# Fitting a nanobody to a RelE/ParE family toxin

The binder covers a mostly helical patch of its target, along with a short strand and nearby loops. The target is a type II toxin-antitoxin system RelE/ParE family toxin from Streptosporangiales, and the binder is a nanobody with binding loops CDR1, CDR2 and CDR3. All structures and outcomes here are computed predictions, untested by experiment.

Target sequence: MGERSKARWRFYTTPSGAEVVSKEIREVLQGKPPLIELGNLMWRIEHDNVLDRDVRTLGRGLREARLSHAGNEYRLYYALLTDGEHLLLGLKFHQKGSGGAQERAIETARDRLAEWRSRI

Starting nanobody: ELQLVESGGGLVQAGGSLTVSCAASGFSFYILAMGWSRQAPGKERELVAAISLFGRLEYADTVKGRFTISRDNAKNTLYLQMNSLKPEDTAMYYCAKVLGYNKDGTHYWGQGTQVTVSG

The predicted pose of the binder on its target:
């Protein structure tokens, strides 16, 4: 039987309701056309229809979605949560730059995931 | 699976207004880039309006200032408000998923709704 509840996307919001990931996406992609492609990648993830190069795991439940557009590289960090409602939780978005910036983005995503899980 | 049902088409006089809508069932609807395409007899399909994640809007030059696309994520419904209609707007209007600016085509999931603008 292959009909489980499909996971659905949400973007992480802080306990006060701030839409920090949505803001990151708007700020990074403002005036740039890759927003449609990001939505299409997220759709493919939701329907389990990605290539190996589209996503990778980073351990401790964190995953990385990879988007390339016009020579720019972007990353959406997310988690698949299955304890109850099946949820694809978007945790951090950034344009890939120096390695220090990537490490900081990953740590932000981990902190947000830990905070989300602590709400149980 | 995503299901799209267009409605609201009809006959309208030039200069008039009409709103078409697209009810969706399926899920995380708001992450998709969605749009309206139209096809007049003997013409190629034309993407006339699109709305993407966070409400970014695009319009064909032939409809700018006259058409407004919007989306109600709570109702999973996409709208196209068409004002100052002209006979050349006569077409079958389709709700569609937009694949990207640099790619051919949109995916169509509905039967379309006919808009006819008379003279």
């Amino acid at each position: 039987m292959g009909e489980r509840s499909k996971a659905r996307w949400r973007f992480y919001t802080t306990p006060s309701g701030a839409e920090v990931v949505s803001k990151e996406i708007r700020e990074v992609l403002q005036g740039k056309p890759p927003l449609i492609e990001l939505g299409n990648l997220m759709w493919r993830i939701e329907h389990d229809n990605v290539l190996d190069r589209d996503v990778r795991t980073l351990g401790r439940g964190l995953r990385e979605a990879r988007l390339s557009h016009a020579g720019n590289e972007y990353r959406l960090y997310y988690a698949l949560l299955t304890d109850g409602e099946h949820l694809l939780l978007g945790l951090k978005f950034h344009q890939k730059g120096s390695g220090g910036a990537q490490e900081r983005a990953i740590e932000t995503a981990r902190d947000r995931l830990a905070e989300w899980r602590s709400r149980i | 699976e995503l299901q799209l049902v267009e409605s609201g088409g009809g006959l309208v006089q030039a200069g008039g207004s009409l709103t078409v809508s697209c009810a969706a069932s399926g899920f995380s609807f708001y992450i998709l880039a969605m749009g309206w395409s139209r096809q007049a007899p003997g013409k190629e399909r034309e993407l006339v309006a699109a709305i993407s994640l966070f409400g970014r809007l695009e319009y064909a030059d032939t409809v700018k200032g006259r058409f407004t696309i919007s989306r109600d994520n709570a109702k999973n419904t996409l709208y196209l408000q068409m004002n100052s209609l002209k006979p050349e707007d006569t077409a079958m209007y389709y709700c569609a998923k937009v694949l990207g600016y640099n790619k051919d085509g949109t995916h169509y999931w509905g039967q379309g709704t006919q808009v006819t603008v008379s003279g």

Numbering is sequential along each chain and follows no antibody scheme. Each design mutates the baseline, the best nanobody so far, and is compared with it.

## Tyrosines in place of Leu32 and Glu58

Q: Leu32 in CDR1 rests against target Trp43, while Glu58 in CDR2 makes no lasting contact. True or false: with tyrosine in place of both, the nanobody is predicted to bind less tightly.

A: False; it is predicted to bind more tightly, and both mutations enter the baseline. Tyr32 lies against target Gly39, Met42 and Trp43, and hydrogen-bonds to Glu46 and the Met42 backbone, while Tyr58 stays free. Binder Phe27 and Lys97 gain contacts, and Ile31, Ala33 and Phe54 lose some. A ring tipped with a hydroxyl plausibly suits this partly polar site, though this design cannot separate the two mutations.

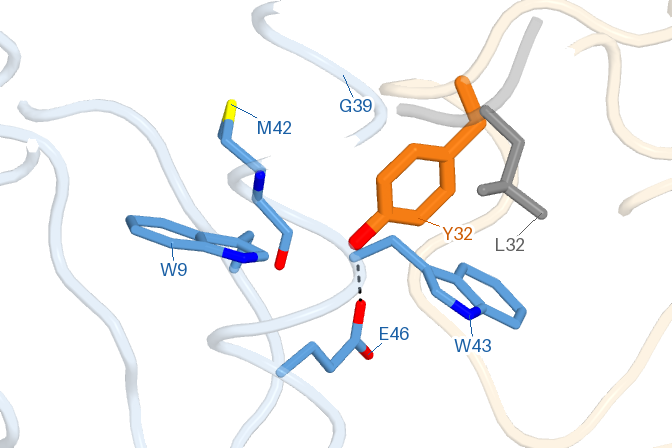
Tyrosine (orange) in place of Leu32 (gray), with target residues including Met42, Trp43 and Glu46 in blue. These views use one predicted model apiece and draw its polar contacts as dashes; the text goes by what most predictions agree on, which may be fewer bonds.

## Leucine in place of Phe54

Q: Phe54 in CDR2 nestles against target Ile25, Arg26 and Leu35. Rate leucine in its place as positive, negative or null for affinity.

A: Strongly negative, by prediction, so Phe54 stays. The design has no reliable placement on the target from which to read contacts. Leucine is also hydrophobic, but probably covers this patch less fully than a broad ring.

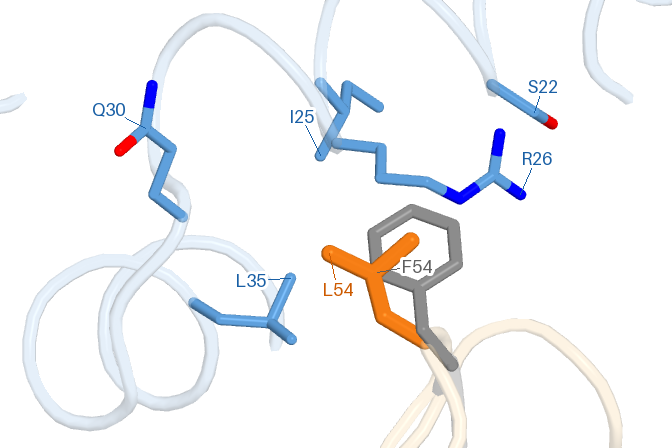
Leucine in place of Phe54, with target Ile25, Arg26 and Leu35.

## Aspartate in place of Ser52

Q: Ser52 in CDR2 only grazes target Leu35. Say what aspartate in its place does to the interaction.

A: It greatly tightens the predicted interaction, and Asp52 joins the baseline. It sits more fully against target Leu35, while binder Arg56 eases away from target Gly31. These small shifts hardly explain so large a gain. The negative charge may complement nearby target Lys32, although no salt bridge appears.

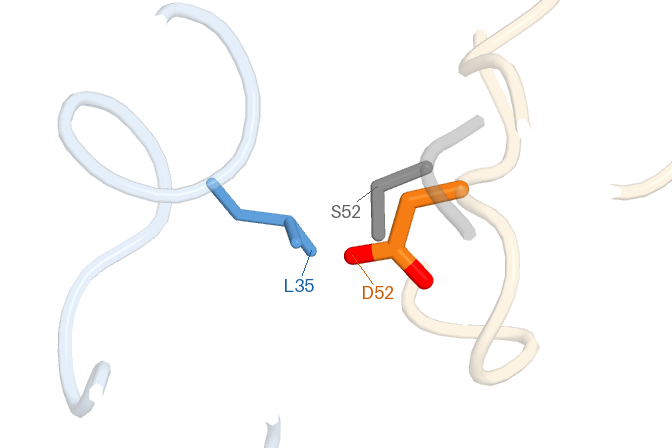
Aspartate in place of Ser52, with target Leu35.

## Methionine in place of Gly26, threonine in place of Phe27

Q: In CDR1, the Gly26 backbone hydrogen-bonds to target Lys6 and Arg8, and Phe27 leans on target Trp43. Is the design with methionine at 26 and threonine at 27 a stronger binder?

A: No, it is predicted to be far weaker, and the baseline stands. No convincing complex emerges. Glycine permits backbone shapes that methionine resists, and threonine offers less packing surface than phenylalanine, so either mutation could be responsible.

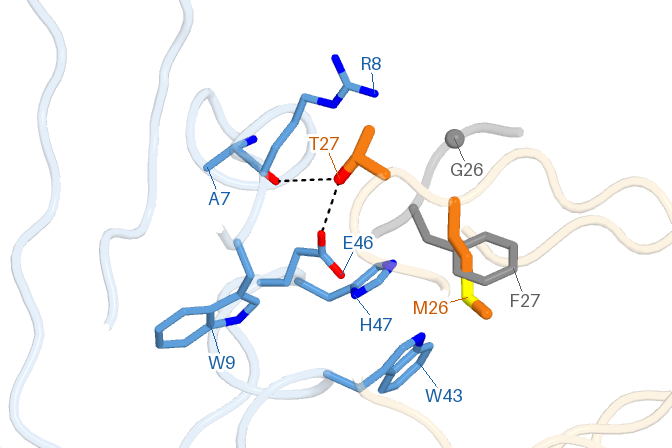
Methionine in place of Gly26 and threonine in place of Phe27, with target Arg8, Trp9 and Trp43.

## Glutamine in place of Gly26, asparagine in place of Arg56

Q: Binder Gly26 bonds through its backbone to target Lys6 and Arg8, while Arg56 in CDR2 skims target Gln30, Gly31, Lys32 and Leu35. True or false: with glutamine at 26 and asparagine at 56, predicted binding is less tight than the baseline's.

A: True, predicted binding is much less tight, and neither mutation is kept. The binding geometry is uncertain. Another setback involving Gly26 suggests that the loop needs glycine's freedom, but both designs carry a second mutation.

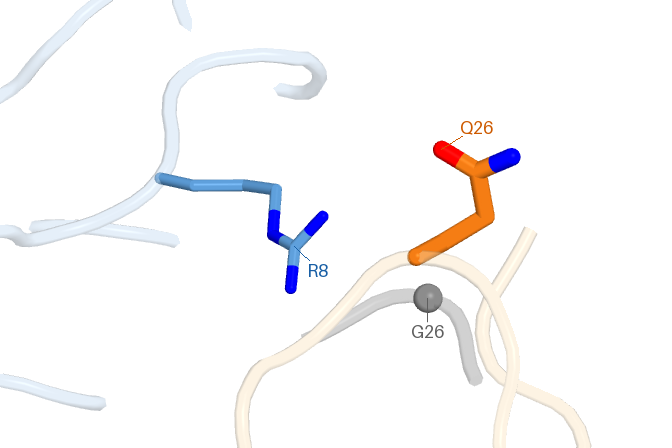
Glutamine in place of Gly26, with target Arg8.

## Tyrosine in place of Arg56

Q: Binder Arg56 makes only glancing contact with target Gln30, Gly31, Lys32 and Leu35. Rate tyrosine in its place as positive, negative or null for affinity.

A: Null, most likely: predicted affinity is about the same, and Arg56 remains. The tyrosine settles against target Gly31. This position seems peripheral, with little need for a positive charge.

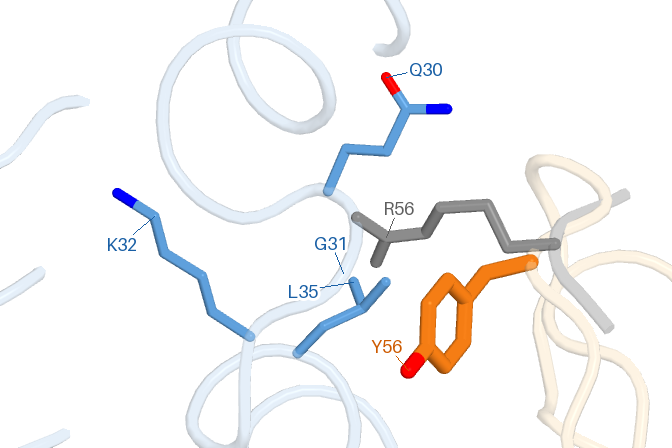
Tyrosine in place of Arg56, with target Gln30, Gly31, Lys32 and Leu35.

## Tyrosine in place of Phe27, aspartate in place of Tyr101

Q: Binder Phe27 touches target Trp43, and Tyr101 in CDR3 covers target Lys32 and Ile36. Say what tyrosine at 27 together with aspartate at 101 does to the interaction.

A: The pair sharply loosens the predicted interaction and is dropped. The new contacts cannot be trusted. The added hydroxyl may crowd CDR1, or trading a ring for a charge beside target Ile36 may cost hydrophobic packing.

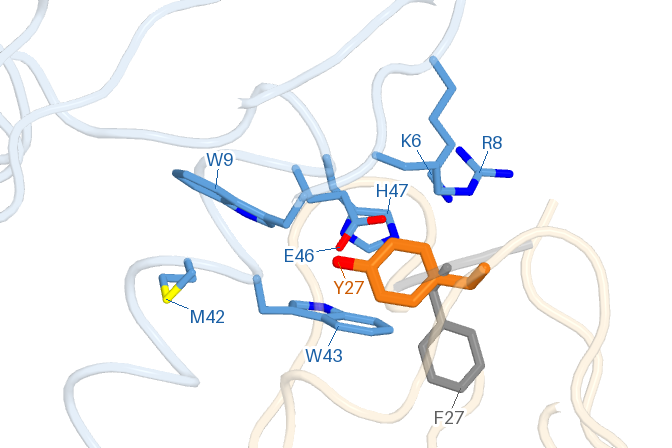
Tyrosine in place of Phe27, overlaid on the baseline's pose, with target Arg8, Trp43 and His47.

## Isoleucine in place of Tyr32, phenylalanine in place of Asp52

Q: Binder Tyr32 lies against target Gly39, Met42 and Trp43, hydrogen-bonding to the helix backbone and Glu46. Binder Asp52 contacts target Leu35. Is the design with isoleucine at 32 and phenylalanine at 52 a stronger binder?

A: No, it is modelled as much weaker, leaving the baseline unchanged. Ile32 reaches only target Trp43, and Phe52 meets target Lys32 and Ile36. Binder Ile31 and Trp109 lose their contacts with target Phe11 and Trp43, respectively. The missing hydrogen bonds are a likely cause, but the bulk or lost charge at 52 may contribute.

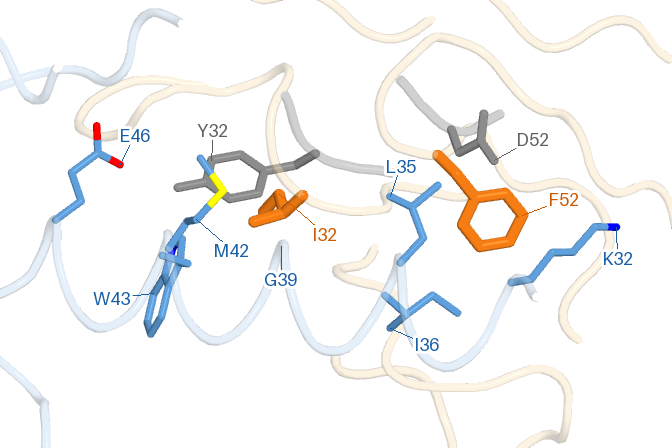
Isoleucine in place of Tyr32 and phenylalanine in place of Asp52, with target Lys32, Leu35, Ile36 and Trp43.

## Phenylalanine in place of Tyr32, asparagine in place of Arg56

Q: Binder Tyr32 hydrogen-bonds to target Glu46 and the backbone of Met42 and Trp43, while binder Arg56 brushes the region around target Gly31. True or false: with phenylalanine at 32 and asparagine at 56, the design is predicted to bind less tightly.

A: True, predicted binding weakens, and the baseline holds. Phe32 preserves the ring's packing but forms no hydrogen bonds, Asn56 grazes target Lys32 and Leu35, and binder Ser28 loses its packing against target Trp9. Since position 56 tolerates tyrosine, the missing hydroxyl at 32 is the likelier cause, though it is not isolated.

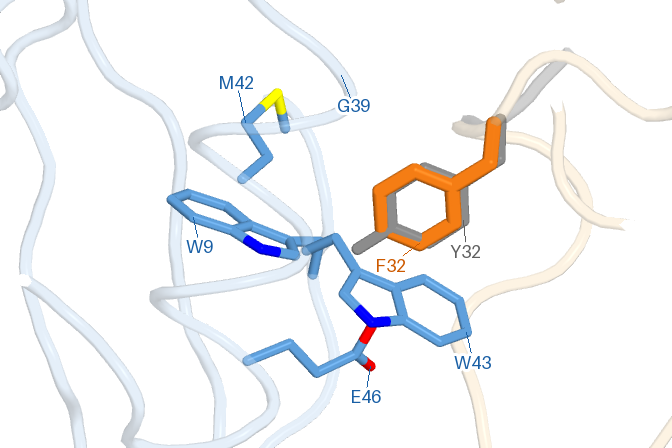
Phenylalanine in place of Tyr32, with target Gly39, Met42, Trp43 and Glu46.

## Proline in place of Ile31, valine in place of Tyr32

Q: Ile31 in CDR1 fits among target Trp9, Phe11 and Met42, and binder Tyr32 grips the target helix from Gly39 to Glu46. Rate proline at 31 plus valine at 32 as positive, negative or null for affinity.

A: Heavily negative for predicted affinity, so both are discarded. No dependable bound structure results. Proline may distort the loop, and valine has neither tyrosine's reach nor its hydroxyl.

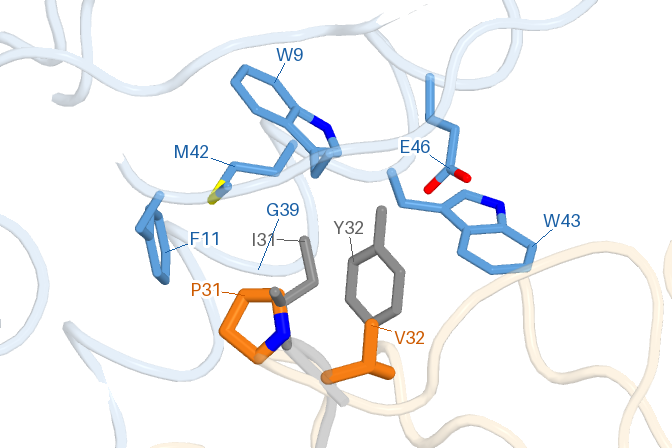
Proline in place of Ile31 and valine in place of Tyr32, overlaid on the baseline's pose, with target Trp9, Phe11, Met42 and Trp43.

## Tyrosine in place of Ser28

Q: Ser28 in CDR1 sits against target Trp9, hydrogen-bonding to that residue's backbone and to target Glu46. Say what tyrosine in its place does to the interaction.

A: It loosens the computed interaction severely, and Ser28 stays. Where the nanobody sits becomes unclear. Tyrosine also has a hydroxyl, but probably holds it too far out to reproduce serine's bonds.

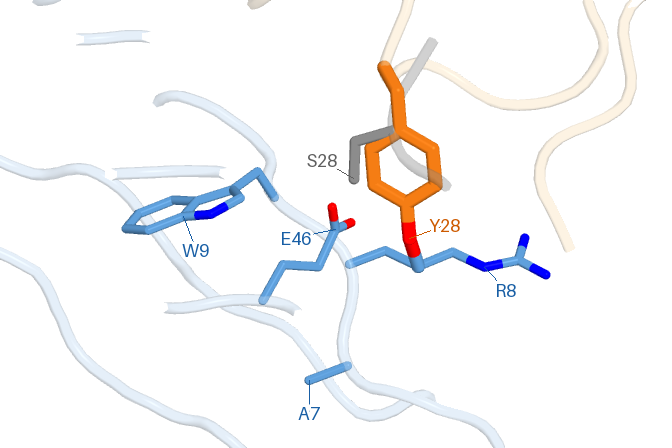
Tyrosine in place of Ser28, with target Arg8, Trp9 and Glu46.

## Leucine in place of Tyr32

Q: Binder Tyr32 combines packing and hydrogen bonding around target Met42, Trp43 and Glu46. Is the design that restores the original leucine a stronger binder?

A: No, it is expected to be far weaker, so Tyr32 is retained. The design finds no well-defined position on the target. Because binder Tyr58 remains, this isolates the value of Tyr32, whose ring and hydroxyl probably anchor CDR1.

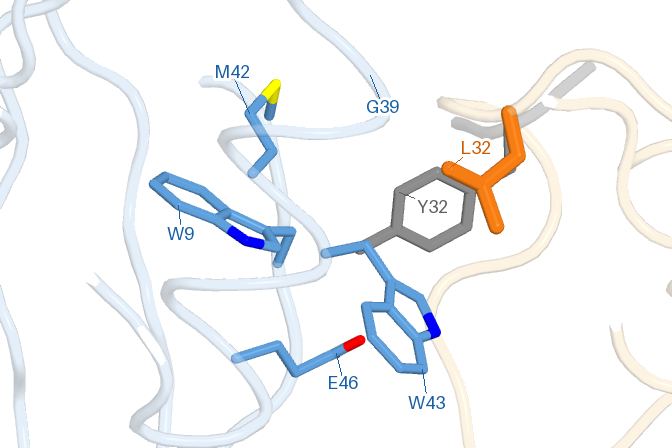
Leucine in place of Tyr32, with target Met42, Trp43 and Glu46.

## Arginine in place of Ser28

Q: Binder Ser28 links the backbone of target Trp9 to the acidic Glu46. True or false: with arginine in its place, the design is predicted to bind less tightly than the baseline.

A: True, and by a wide predicted margin, so the mutation is dropped. The modelled complex is unreliable. Arginine could in principle pair with target Glu46, but is probably too long for the space.

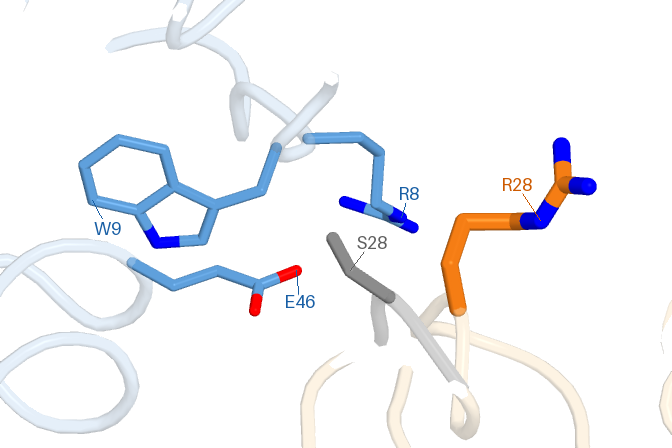
Arginine in place of Ser28, overlaid on the baseline's pose, with target Arg8, Trp9 and Glu46.

## Lysine in place of Ser28

Q: Binder Ser28 bonds to target Trp9 and Glu46. Rate lysine, a slimmer cation than arginine, in its place as positive, negative or null for affinity.

A: Very negative, according to the prediction, and serine remains. No trustworthy contacts emerge. Length again seems the obstacle, and nearby target Arg8 might also repel the charge.

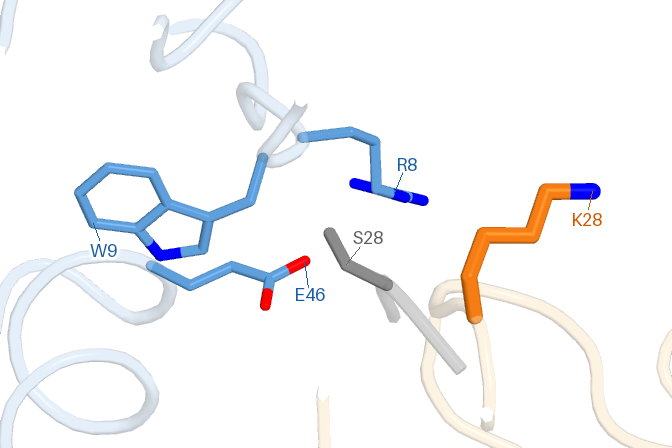
Lysine in place of Ser28, overlaid on the baseline's pose, with target Arg8, Trp9 and Glu46.

## Leucine in place of Phe54, alongside Asp52

Q: Binder Phe54 still contacts target Ile25, Arg26 and Leu35, but the baseline now includes Asp52. Say what leucine at 54 does to the interaction in this setting.

A: It greatly loosens the predicted interaction, so Phe54 is kept. Leu54 touches target Arg26 and Leu35 but misses Ile25, suggesting that the ring's reach matters. Elsewhere, binder Tyr108 takes over from Trp109 against target Trp43.

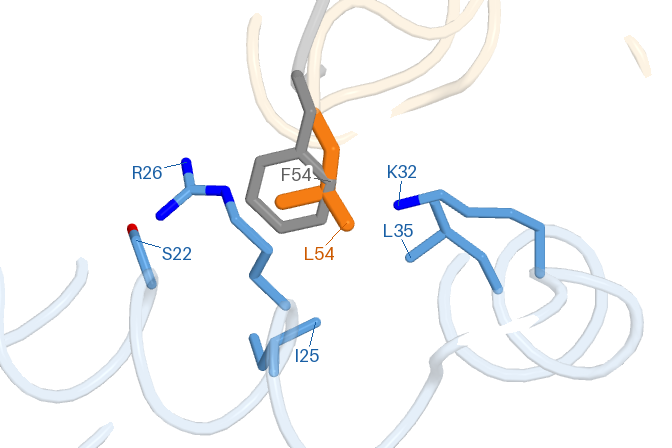
Leucine in place of Phe54, with target Ile25, Arg26, Lys32 and Leu35.

## Tryptophan in place of Ser28

Q: Binder Ser28 lies against target Trp9 and bonds to Glu46. Is the design with tryptophan in its place a stronger binder?

A: No, it is computed to be much weaker, and the baseline stands. No credible binding arrangement appears. Crowding and lost hydrogen bonds probably outweigh any chance of stacking with target Trp9.

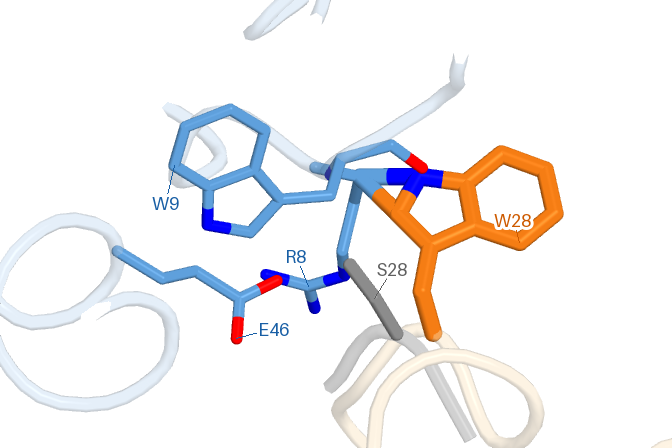
Tryptophan in place of Ser28, with target Arg8, Trp9 and Glu46.

## Threonine in place of Ser28

Q: Binder Ser28 hydrogen-bonds to target Trp9 and Glu46; threonine keeps its hydroxyl and adds a methyl group. True or false: this design is predicted to bind less tightly.

A: True, predicted binding is far weaker, and Ser28 stays. Thr28 holds on to target Trp9 but loses Glu46. Binder Tyr30 also loses its bond to target Trp9, while binder Ile31 and Trp109 part from target Met42 and Trp43, respectively. Even one extra methyl group seems to displace the loop.

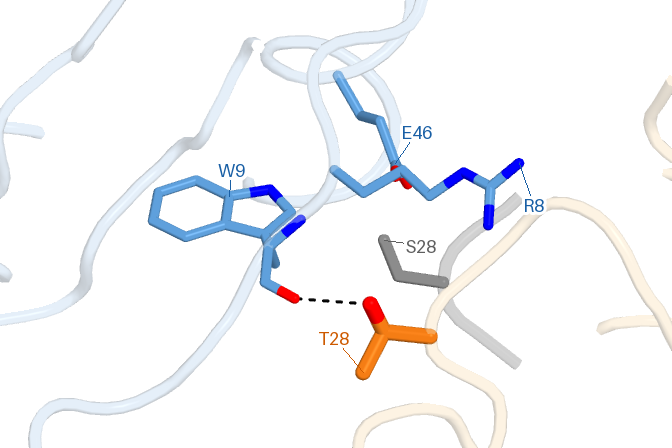
Threonine in place of Ser28, with target Arg8, Trp9 and Glu46.

## What this target wants from a binder

The best design carries tyrosine in place of Leu32 and Glu58, and aspartate in place of Ser52. Its interface is modelled with confidence, and it is predicted to bind far better than the starting nanobody.

Final nanobody: ELQLVESGGGLVQAGGSLTVSCAASGFSFYIYAMGWSRQAPGKERELVAAIDLFGRLYYADTVKGRFTISRDNAKNTLYLQMNSLKPEDTAMYYCAKVLGYNKDGTHYWGQGTQVTVSG

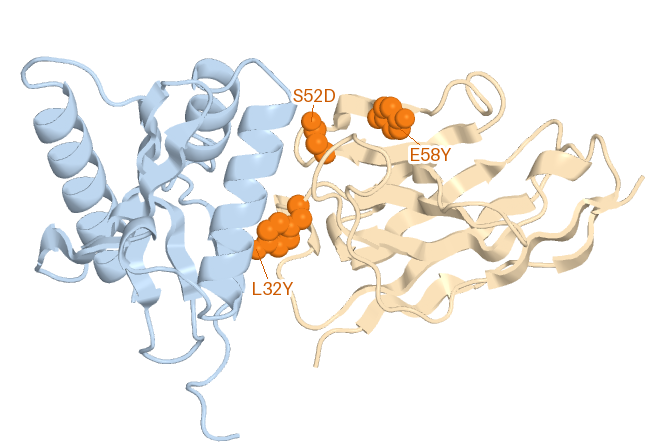
The whole final complex, with the target pale blue, the binder pale orange and the mutated side chains as orange spheres.

The predictions favor a closely fitted CDR1. Position 32 does best as tyrosine, with its ring against target Gly39, Met42 and Trp43 and its hydroxyl available to Glu46. Position 28 does best as serine, apparently small enough to bridge target Trp9 and Glu46. In CDR2, they favor phenylalanine at 54, spanning target Ile25, Arg26 and Leu35, and aspartate at 52, for reasons the contacts leave unclear.

Binder position 56 accepts arginine or tyrosine, and Tyr58 has no demonstrated role. Binder Gly26, Phe27, Ile31 and Tyr101 seem worth preserving, although the evidence comes only from paired mutations. Above all, the predictions argue against anything larger than serine at 28, and against trading the rings at 32 and 54 for smaller aliphatic side chains.